Student: The target is a FeoA family protein from Succinimonas: MLFSELKSGQVAEIKAIKAGELHARRLYEMGFLPHTRISLEHVATLGSPVIAGIRGFCIVLGKKDADSIEVEVISE

The starting binder is an antibody Fv: VH: QVQLVQSGAEVKKPGSSVKVSCKASGGNIINDLIIWVRQAPGQGLEWMGRILLSYGVTNYAQKFQGRVTITADKSTTTAYMELSSLRSEDTAVYYCARYVLIGAYPLILDWGQGTLVTVSS VL: DIQMTQSPSTLSASVGDRVTITCRASQSIDDYLAWYQQKPGKAPKLLIYKASTLQSGVPSRFSGSGSGTEFTLTISSLQPDDFATYYCQQAESAPLTFGQGTKLEIK

Predicted complex (target, then binder):
Amino acid sequence: MLFSELKSGQVAEIKAIKAGELHARRLYEMGFLPHTRISLEHVATLGSPVIAGIRGFCIVLGKKDADSIEVEVISE
Amino acid sequence: QVQLVQSGAEVKKPGSSVKVSCKASGGNIINDLIIWVRQAPGQGLEWMGRILLSYGVTNYAQKFQGRVTITADKSTTTAYMELSSLRSEDTAVYYCARYVLIGAYPLILDWGQGTLVTVSS
Amino acid sequence: DIQMTQSPSTLSASVGDRVTITCRASQSIDDYLAWYQQKPGKAPKLLIYKASTLQSGVPSRFSGSGSGTEFTLTISSLQPDDFATYYCQQAESAPLTFGQGTKLEIK
């Protein structure tokens, strides 16, 4: 499933980046690596941007980025 | 260079609450995290939680869930940590710190001077 | 939670000595490991991040190595200013966790 499809407070593991080569490289360079835990911390009123929790830090993601991150939910 | 200045030492009775302030200056930290870490006398460092100043989004260590509240005032660039139902084992120095991203690597860059909270009867 | 274990807990050494402090993680943290120095009555100070990258302004006698679960901090020639407590800290996942500390004492 995509990161954009998580519910607030869910924790998942990154499986892959589903984007064109240049966009995917940028997400990898930002630290969105396979097997990394990622959580949905906050969703803005209009559904975008969202706040991802990764490595104890917060990253603000737009719709394009959130739709590009394939995840698998870790136990709820 | 960002500086974090904390409120002064406090002596508290068991069962009460303490609220420690952490004022940031010398840079634009709105997009950074402020974390809170405590250190009991002669002991190691313990992460309590964090706040993203721009959105007010918080996360707390499970041990402190229900007793800790971290807030921020963006107009003064000040974070606050409130710990309730104090016990003697809460006696510690409480640090605020700036948790930042350099490239893709998060690290604790700047620390406040610490605030000693003593809980005694 | 990821447990961080340092050894030794206390280390006695003389000026000029080469000292090594180790840090073990309970699971892989890749290179998401930082080292801090703390002197009595002071806040911790960042020395090394990303396991081996020296923070600006830190003397080159400090170095770090390791990845996965085992990491080392080395001081190549101990100076009087280096007597302090040293902590490792993992940044792979929340909650952020620290080693219990290594106190480096003058012999």
């Amino acid at each position: 499933m995509l990161f954009s499809e998580l519910k607030s407070g869910q924790v998942a593991e990154i499986k892959a980046i589903k984007a064109g080569e240049l966009h995917a490289r940028r997400l990898y360079e930002m630290g969105f690596l396979p097997h990394t835990r990622i959580s949905l911390e906050h969703v803005a009123t209009l559904g975008s941007p969202v706040i991802a929790g990764i490595r104890g830090f917060c990253i603000v993601l737009g719709k394009k980025d959130a739709d590009s991150i394939e995840v698998e939910v870790i136990s709820e | 260079q960002v500086q974090l200045v904390q409120s002064g030492a406090e002596v508290k009775k068991p069962g009460s609450s303490v609220k420690v302030s952490c004022k940031a200056s010398g840079g634009n930290i709105i997009n950074d995290l402020i974390i809170w870490v405590r250190q009991a006398p002669g002991q190691g460092l313990e992460w309590m939680g964090r706040i993203l100043l721009s959105y007010g989004v918080t996360n707390y260590a499970q041990k402190f869930q229900g007793r800790v509240t971290i807030t921020a005032d963006k107009s003064t660039t000040t974070a606050y940590m409130e710990l309730s139902s104090l016990r003697s084992e809460d006696t510690a120095v409480y640090y605020c710190a700036r948790y930042v991203l350099i490239g893709a690597y998060p690290l604790i860059l700047d620390w406040g001077q610490g605030t000693l909270v003593t809980v005694s009867s | 939670d990821i447990q961080m274990t340092q050894s030794p807990s206390t280390l006695s050494a003389s000026v000029g000595d080469r000292v090594t402090i180790t840090c073990r993680a309970s699971q892989s943290i890749d290179d998401y490991l930082a080292w801090y120095q703390q002197k009595p009555g002071k806040a911790p100070k960042l020395l090394i991040y990303k396991a081996s990258t020296l923070q600006s302004g830190v003397p080159s006698r400090f170095s770090g190595s390791g990845s996965g679960t085992e990491f080392t901090l080395t001081i190549s020639s101990l100076q009087p200013d280096d007597f302090a407590t040293y902590y490792c800290q993992q940044a792979e996942s929340a909650p952020l966790t620290f080693g219990q500390g290594t106190k480096l004492e003058i012999k």

Where do they meet?

Tutor: The structures and outcomes we discuss are computed predictions, plausible but unmeasured. Numbering is sequential along each chain, and residues without a heavy-chain or light-chain label are the target's.

Heavy-chain loops cover a hydrophobic patch on the target's strands: Ile51, Phe57, Cys58 and Val60. Nearby, heavy-chain Arg50 forms a salt bridge with Glu41. Both chains meet Arg55, in a target loop.

Student: How do heavy-chain V57A and Y99N affect recognition? The valine, in CDR-H2, rests on His42. The tyrosine, in CDR-H3, lies against Gly56 and Phe57 and hydrogen-bonds to the Arg55 backbone.

Tutor: Predicted recognition suffers, so the start remains our working design. The alanine touches His42 and Ile51, but the asparagine keeps only Phe57. Losing the ring and its hydrogen bond may outweigh new light-chain contacts with Gly56.

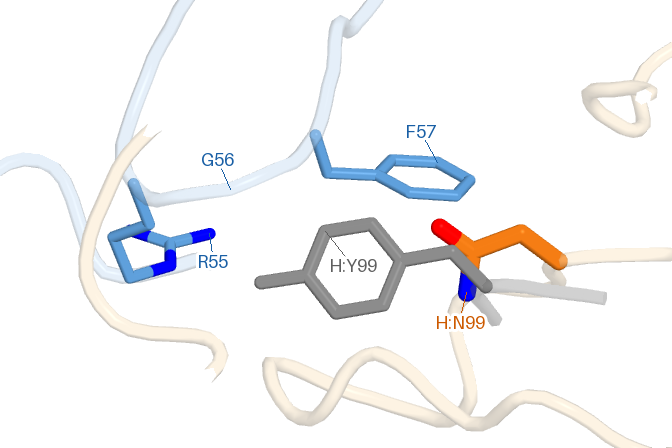
Heavy-chain Y99N, with the old side chain gray, the new one orange, and target Arg55, Gly56 and Phe57 blue. Only one of the repeated predictions is pictured each time, with dashes for its possible hydrogen bonds; some don't hold up in repeat predictions, and the text doesn't count them.

Student: Suppose heavy-chain L52S and light-chain S93Y are introduced. The CDR-H2 leucine sits against Ile51 and Cys58, while the CDR-L3 serine grazes Arg55. What happens to binding?

Tutor: It is predicted to weaken. The tyrosine reaches Arg37, but the new serine makes no lasting contact. It is probably too small and polar to cover the hydrophobic patch.

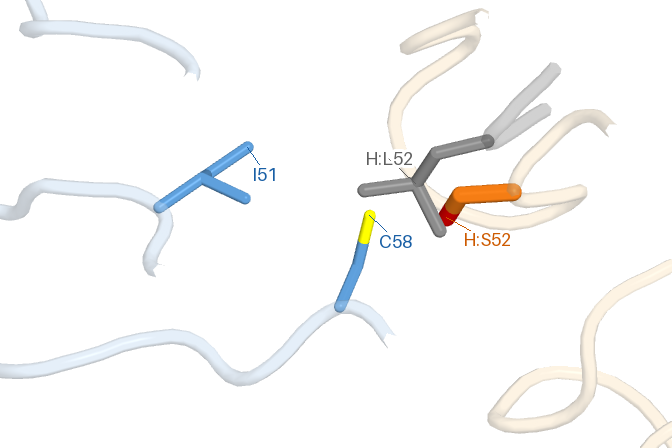
Heavy-chain L52S beside target Ile51 and Cys58.

Student: Verdict on light-chain A91Q and E92A, in CDR-L3? The original alanine brushes Arg55, and the glutamate forms a salt bridge with it.

Tutor: Strongly detrimental, by prediction. The variant cannot be placed reliably on the target, so its contacts are unknown. Removing the charge partner of Arg55 could be responsible, as could crowding by glutamine.

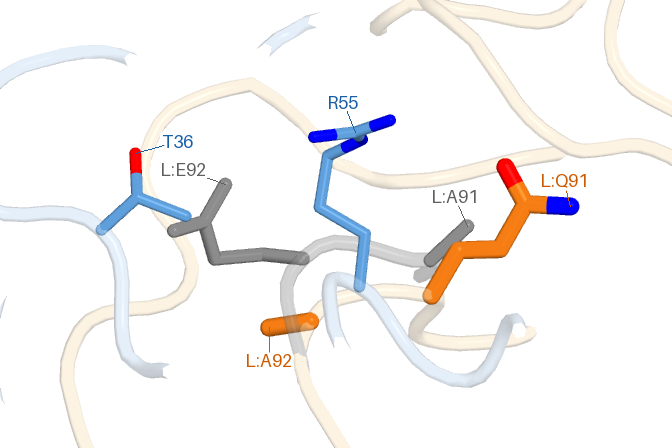
Light-chain E92A and A91Q with target Thr36 and Arg55.

Student: Are heavy-chain N59L and V100P likely to strengthen binding? The CDR-H2 asparagine only skims Glu41, and the CDR-H3 valine only skims Phe57.

Tutor: No, they are predicted to weaken it greatly, and no dependable binding arrangement emerges. Such faint contacts don't explain that, though proline might distort the loop by restricting its backbone.

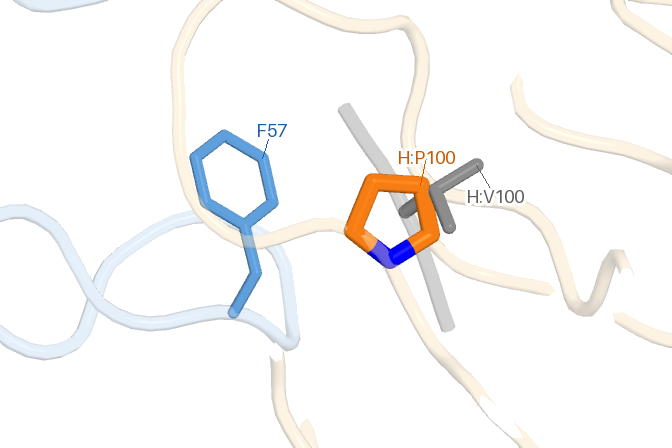
Heavy-chain V100P near target Phe57.

Student: Should heavy-chain N59Q with P106I be considered a gain-of-binding variant? It replaces that same asparagine near Glu41, and a CDR-H3 proline resting on Arg55.

Tutor: No, it loses much of its predicted binding, and its position on the target is uncertain. The proline may shape the loop against Arg55, but this variant and the previous one also share the loss of heavy-chain Asn59.

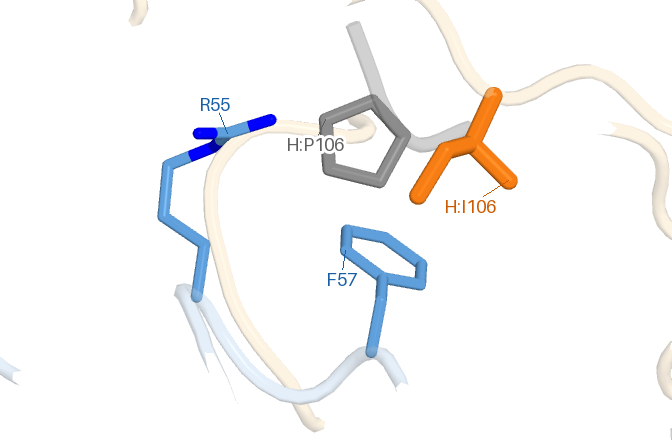
Heavy-chain P106I with target Arg55 and Phe57.

Student: Would heavy-chain Y55F and V57N hurt the binder's grip? In CDR-H2, the tyrosine covers Ile51 and Val60, and the valine meets His42.

Tutor: Yes, the modelled grip weakens. Phenylalanine keeps both contacts, while asparagine trades His42 for Ile51. A polar amide may suit that hydrophobic surface poorly, although the missing hydroxyl could matter too.

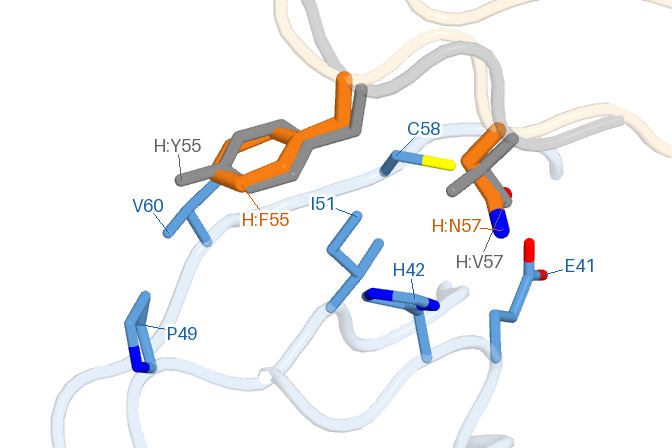
Heavy-chain Y55F and V57N with target residues including His42, Ile51 and Val60.

Student: What do heavy-chain L101K and A104R, in CDR-H3, do to recognition? The leucine touches Phe57, and the alanine grazes Glu29, Met30 and Gly31 at the end of a helix.

Tutor: Predicted recognition improves, and this becomes the working design. Lysine lies against Phe57 and Ile59 and hydrogen-bonds to the Met30 backbone. Its hydrocarbon stem can stand in for leucine while its tip reaches a carbonyl. Arginine only brushes Tyr28 through Gly31, and Leu33. Both positive charges may suit the helix end and its acidic Glu29, so neither gets sole credit.

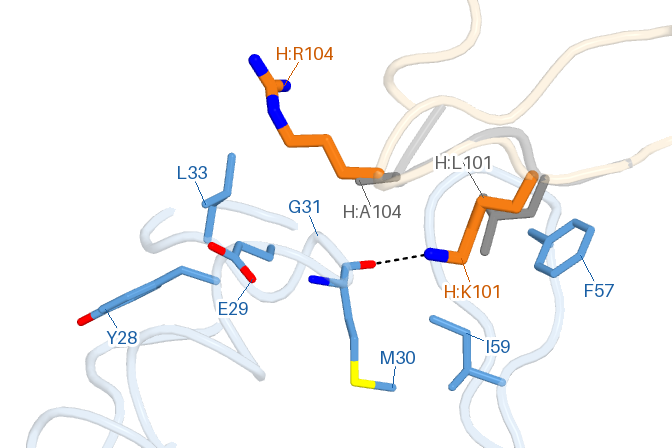
Heavy-chain A104R and L101K with target Tyr28 through Gly31, Leu33, Phe57 and Ile59.

Student: Suppose heavy-chain L33N and light-chain Y32F come in. The CDR-H1 leucine contacts Phe57 and Cys58, and the CDR-L1 tyrosine both leans on Arg55 and hydrogen-bonds to it. What happens?

Tutor: Binding is expected to improve, and both changes are kept. Asparagine preserves the packing and adds a hydrogen bond to the Cys58 backbone. Phenylalanine stays against Arg55 without a hydrogen bond. Meanwhile, heavy-chain Arg50 loses its Glu41 salt bridge and settles against Cys58. Satisfying the strand's backbone may outweigh those losses.

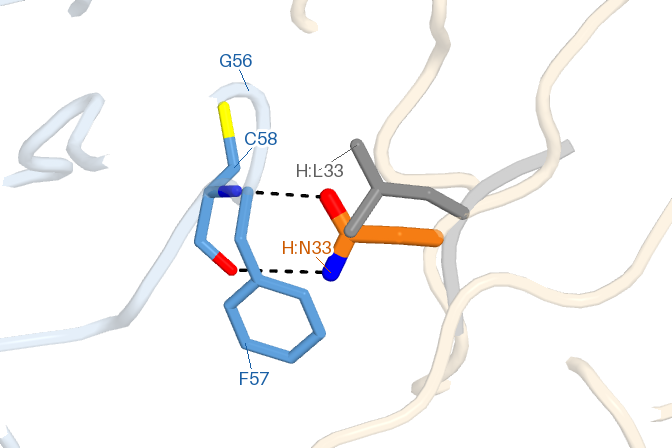
Heavy-chain L33N beside target Gly56, Phe57 and Cys58.

Student: Verdict on heavy-chain L52I and light-chain A91Y? The leucine spans Ile51 and Cys58, and the alanine just reaches Arg55.

Tutor: Highly detrimental in the prediction. Isoleucine keeps Cys58 but loses Ile51, and tyrosine still hardly meets Arg55. The Glu41 salt bridge returns without rescuing the variant. Branching nearer the backbone may spoil the leucine's fit, and the tyrosine may be too bulky.

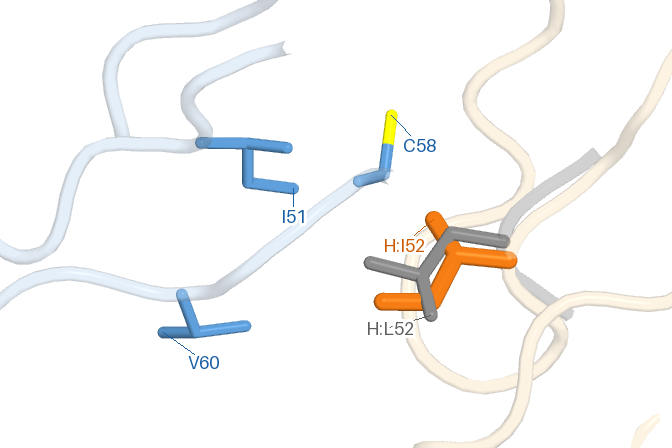
Heavy-chain L52I with target Ile51, Cys58 and Val60.

Student: Are heavy-chain R104G and light-chain F32Y likely to strengthen binding? In the working design, the arginine now hydrogen-bonds to the Tyr28 backbone, pairs backbone to backbone with Glu29 and rests on target Leu33. The phenylalanine lies against Arg55.

Tutor: No, predicted binding weakens. Tyrosine regains its hydrogen bond to Arg55, but glycine merely skims the helix end. The arginine's contacts seem worth more than the restored hydroxyl.

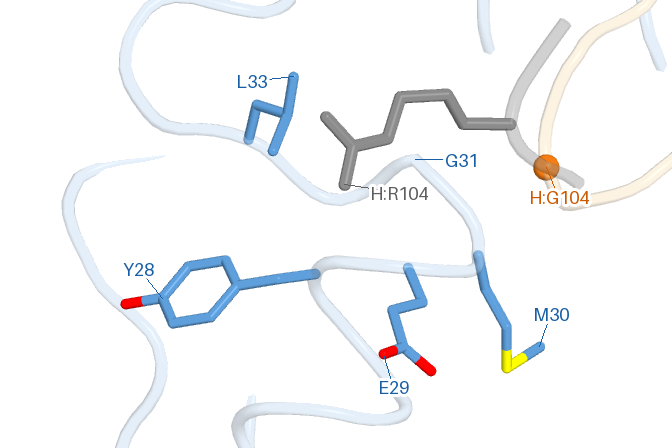
Heavy-chain R104G with target Tyr28 through Gly31 and Leu33.

Student: Does heavy-chain R50V with light-chain A91S count as a gain-of-binding variant? This CDR-H2 arginine hydrogen-bonds to the Gly56 backbone and lies along Phe57 and Cys58. The alanine grazes Arg55.

Tutor: Yes, it gains predicted binding and becomes the working design. Valine scarcely reaches Gly56 and Cys58, and serine only grazes Arg55, but heavy-chain Asn59 now rests against Glu41 and hydrogen-bonds to it. Removing a bulky charge that lacks a salt bridge may let neighbouring residues settle, though the serine could contribute.

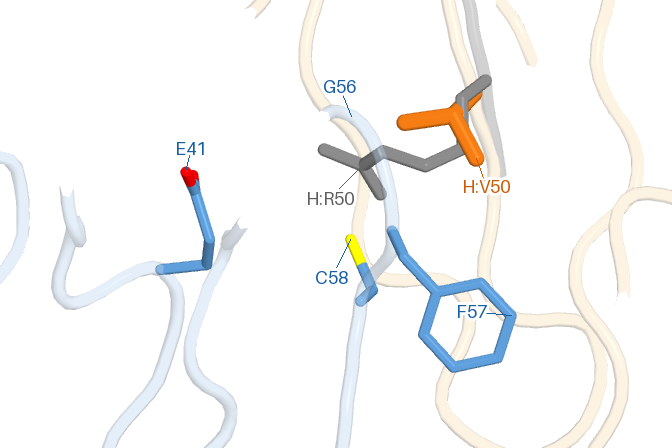
Heavy-chain R50V with target Glu41, Gly56, Phe57 and Cys58.

Student: Would heavy-chain N33L and light-chain L96V hurt the grip? The asparagine touches Phe57 and Cys58 and bonds to the latter's backbone. The CDR-L3 leucine brushes Arg55 and Gly56.

Tutor: Yes, computed binding falls sharply. The restored leucine keeps the packing but cannot make the hydrogen bond, and valine only skims Arg55. Arg55 also loses heavy-chain Pro106 and its salt bridge with light-chain Glu92, suggesting that the disturbance spreads across the interface.

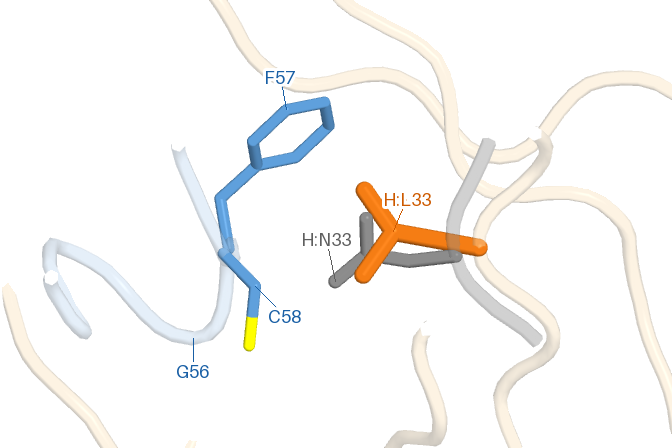
Heavy-chain N33L beside target Gly56, Phe57 and Cys58.

Student: How do heavy-chain G103Q and R104L affect recognition? The CDR-H3 glycine grazes Glu29 and Met30, while the arginine bonds to the Tyr28 and Glu29 backbones and touches target Leu33.

Tutor: Modelled recognition suffers. Glutamine finds no stable partner, and leucine rests on Glu29 without either hydrogen bond. Heavy-chain Pro106 also shifts from Arg55 to Phe57. The helix end appears to favor a long hydrogen-bond donor over hydrophobic bulk.

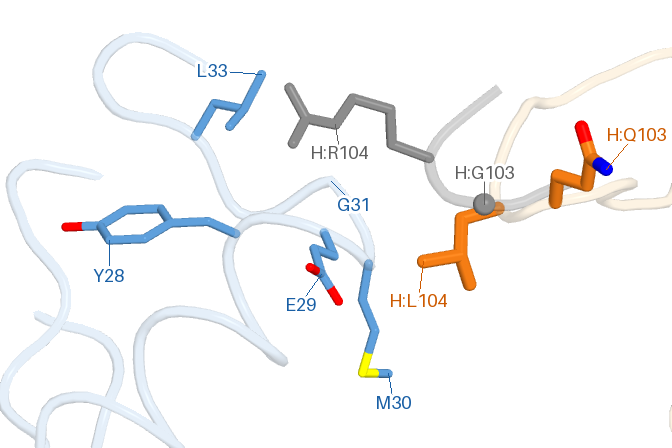
Heavy-chain R104L and G103Q with target Tyr28 through Gly31 and Leu33.

Student: Suppose light-chain S91L and L96Y are introduced. Both old residues lightly touch Arg55, and the leucine also brushes Gly56. What happens to binding?

Tutor: It is predicted to weaken greatly, with no trustworthy placement on the target. Both replacements are larger, so they may crowd the Arg55 loop.

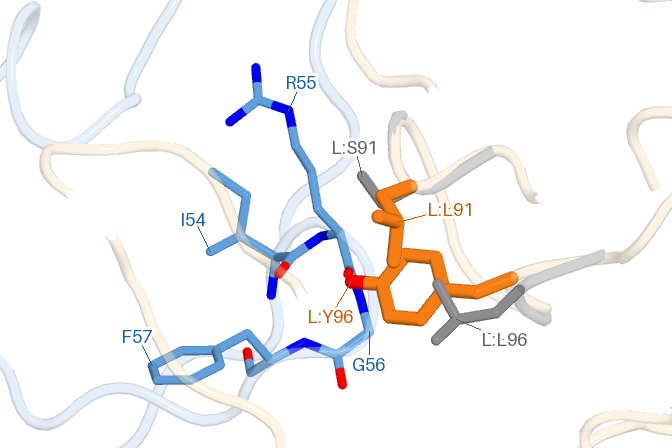
Light-chain L96Y and S91L, laid onto the earlier design's pose, with target Ile54, Arg55, Gly56 and Phe57.

Student: Verdict on heavy-chain N33S and light-chain E92R? The asparagine meets Phe57 and bonds to the Cys58 backbone, and the glutamate pairs with Arg55.

Tutor: Strongly detrimental to predicted binding. Serine keeps only Phe57. The new arginine finds hydrogen bonds to Thr36, Arg55 and the Pro34 backbone, but puts a positive charge beside Arg55. Heavy-chain Leu52 also loses Ile51. Repulsion and the lost contacts probably outweigh the additions.

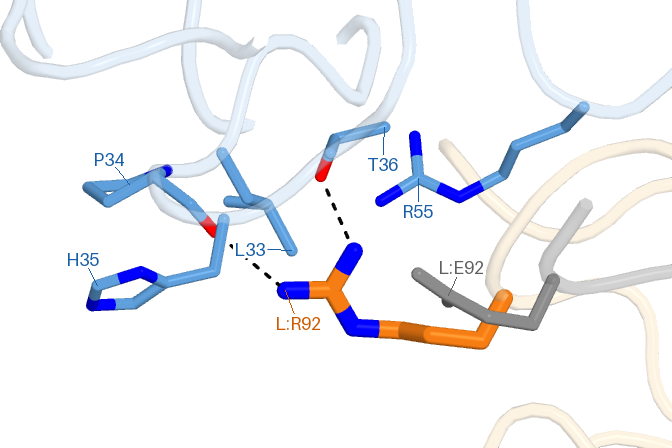
Light-chain E92R with target Leu33 through Thr36 and Arg55.

Student: Which design comes out best overall?

Tutor: The one carrying heavy-chain L33N, R50V, L101K and A104R with light-chain Y32F and A91S. Its predicted binding is far better than the start's, and its interface is modelled with confidence: VH: QVQLVQSGAEVKKPGSSVKVSCKASGGNIINDNIIWVRQAPGQGLEWMGVILLSYGVTNYAQKFQGRVTITADKSTTTAYMELSSLRSEDTAVYYCARYVKIGRYPLILDWGQGTLVTVSS VL: DIQMTQSPSTLSASVGDRVTITCRASQSIDDFLAWYQQKPGKAPKLLIYKASTLQSGVPSRFSGSGSGTEFTLTISSLQPDDFATYYCQQSESAPLTFGQGTKLEIK

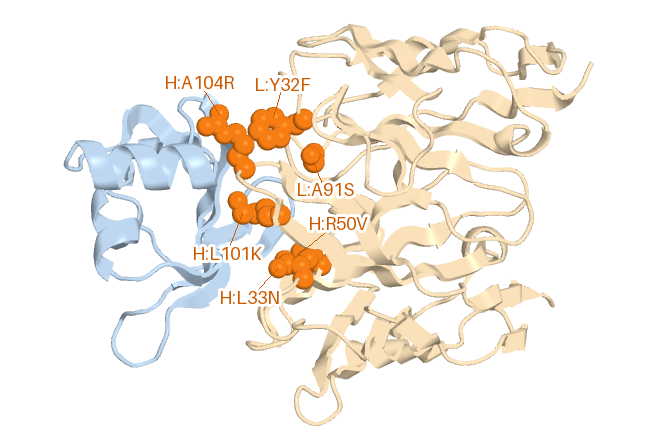
The whole final complex, with the target pale blue, the binder pale orange and side chains that differ from the start as orange spheres.

Student: So what does this target want from a binder?

Tutor: The changes come in pairs, so individual preferences are inferred. On the strands, the predictions favor hydrophobic cover from heavy-chain Leu52, Tyr55 and Val57, with short amides at heavy-chain Asn33 and Asn59 bonding to the Cys58 backbone and Glu41. At the helix end, they favor long, positive donors, heavy-chain Lys101 and Arg104, reaching backbone carbonyls.

Around Arg55, they favor an acidic partner in light-chain Glu92, packing from light-chain Phe32 and heavy-chain Pro106, and heavy-chain Tyr99 bonding to the backbone while covering Phe57. Compact residues appear best at heavy-chain 50 and light-chain 91.

They argue against a positive charge at light-chain 92, bulk at light-chain 91, replacing the leucines at heavy-chain 52 or light-chain 96, adding or removing CDR-H3 prolines, and giving up the hydrogen bonds to the Cys58 backbone and the helix end.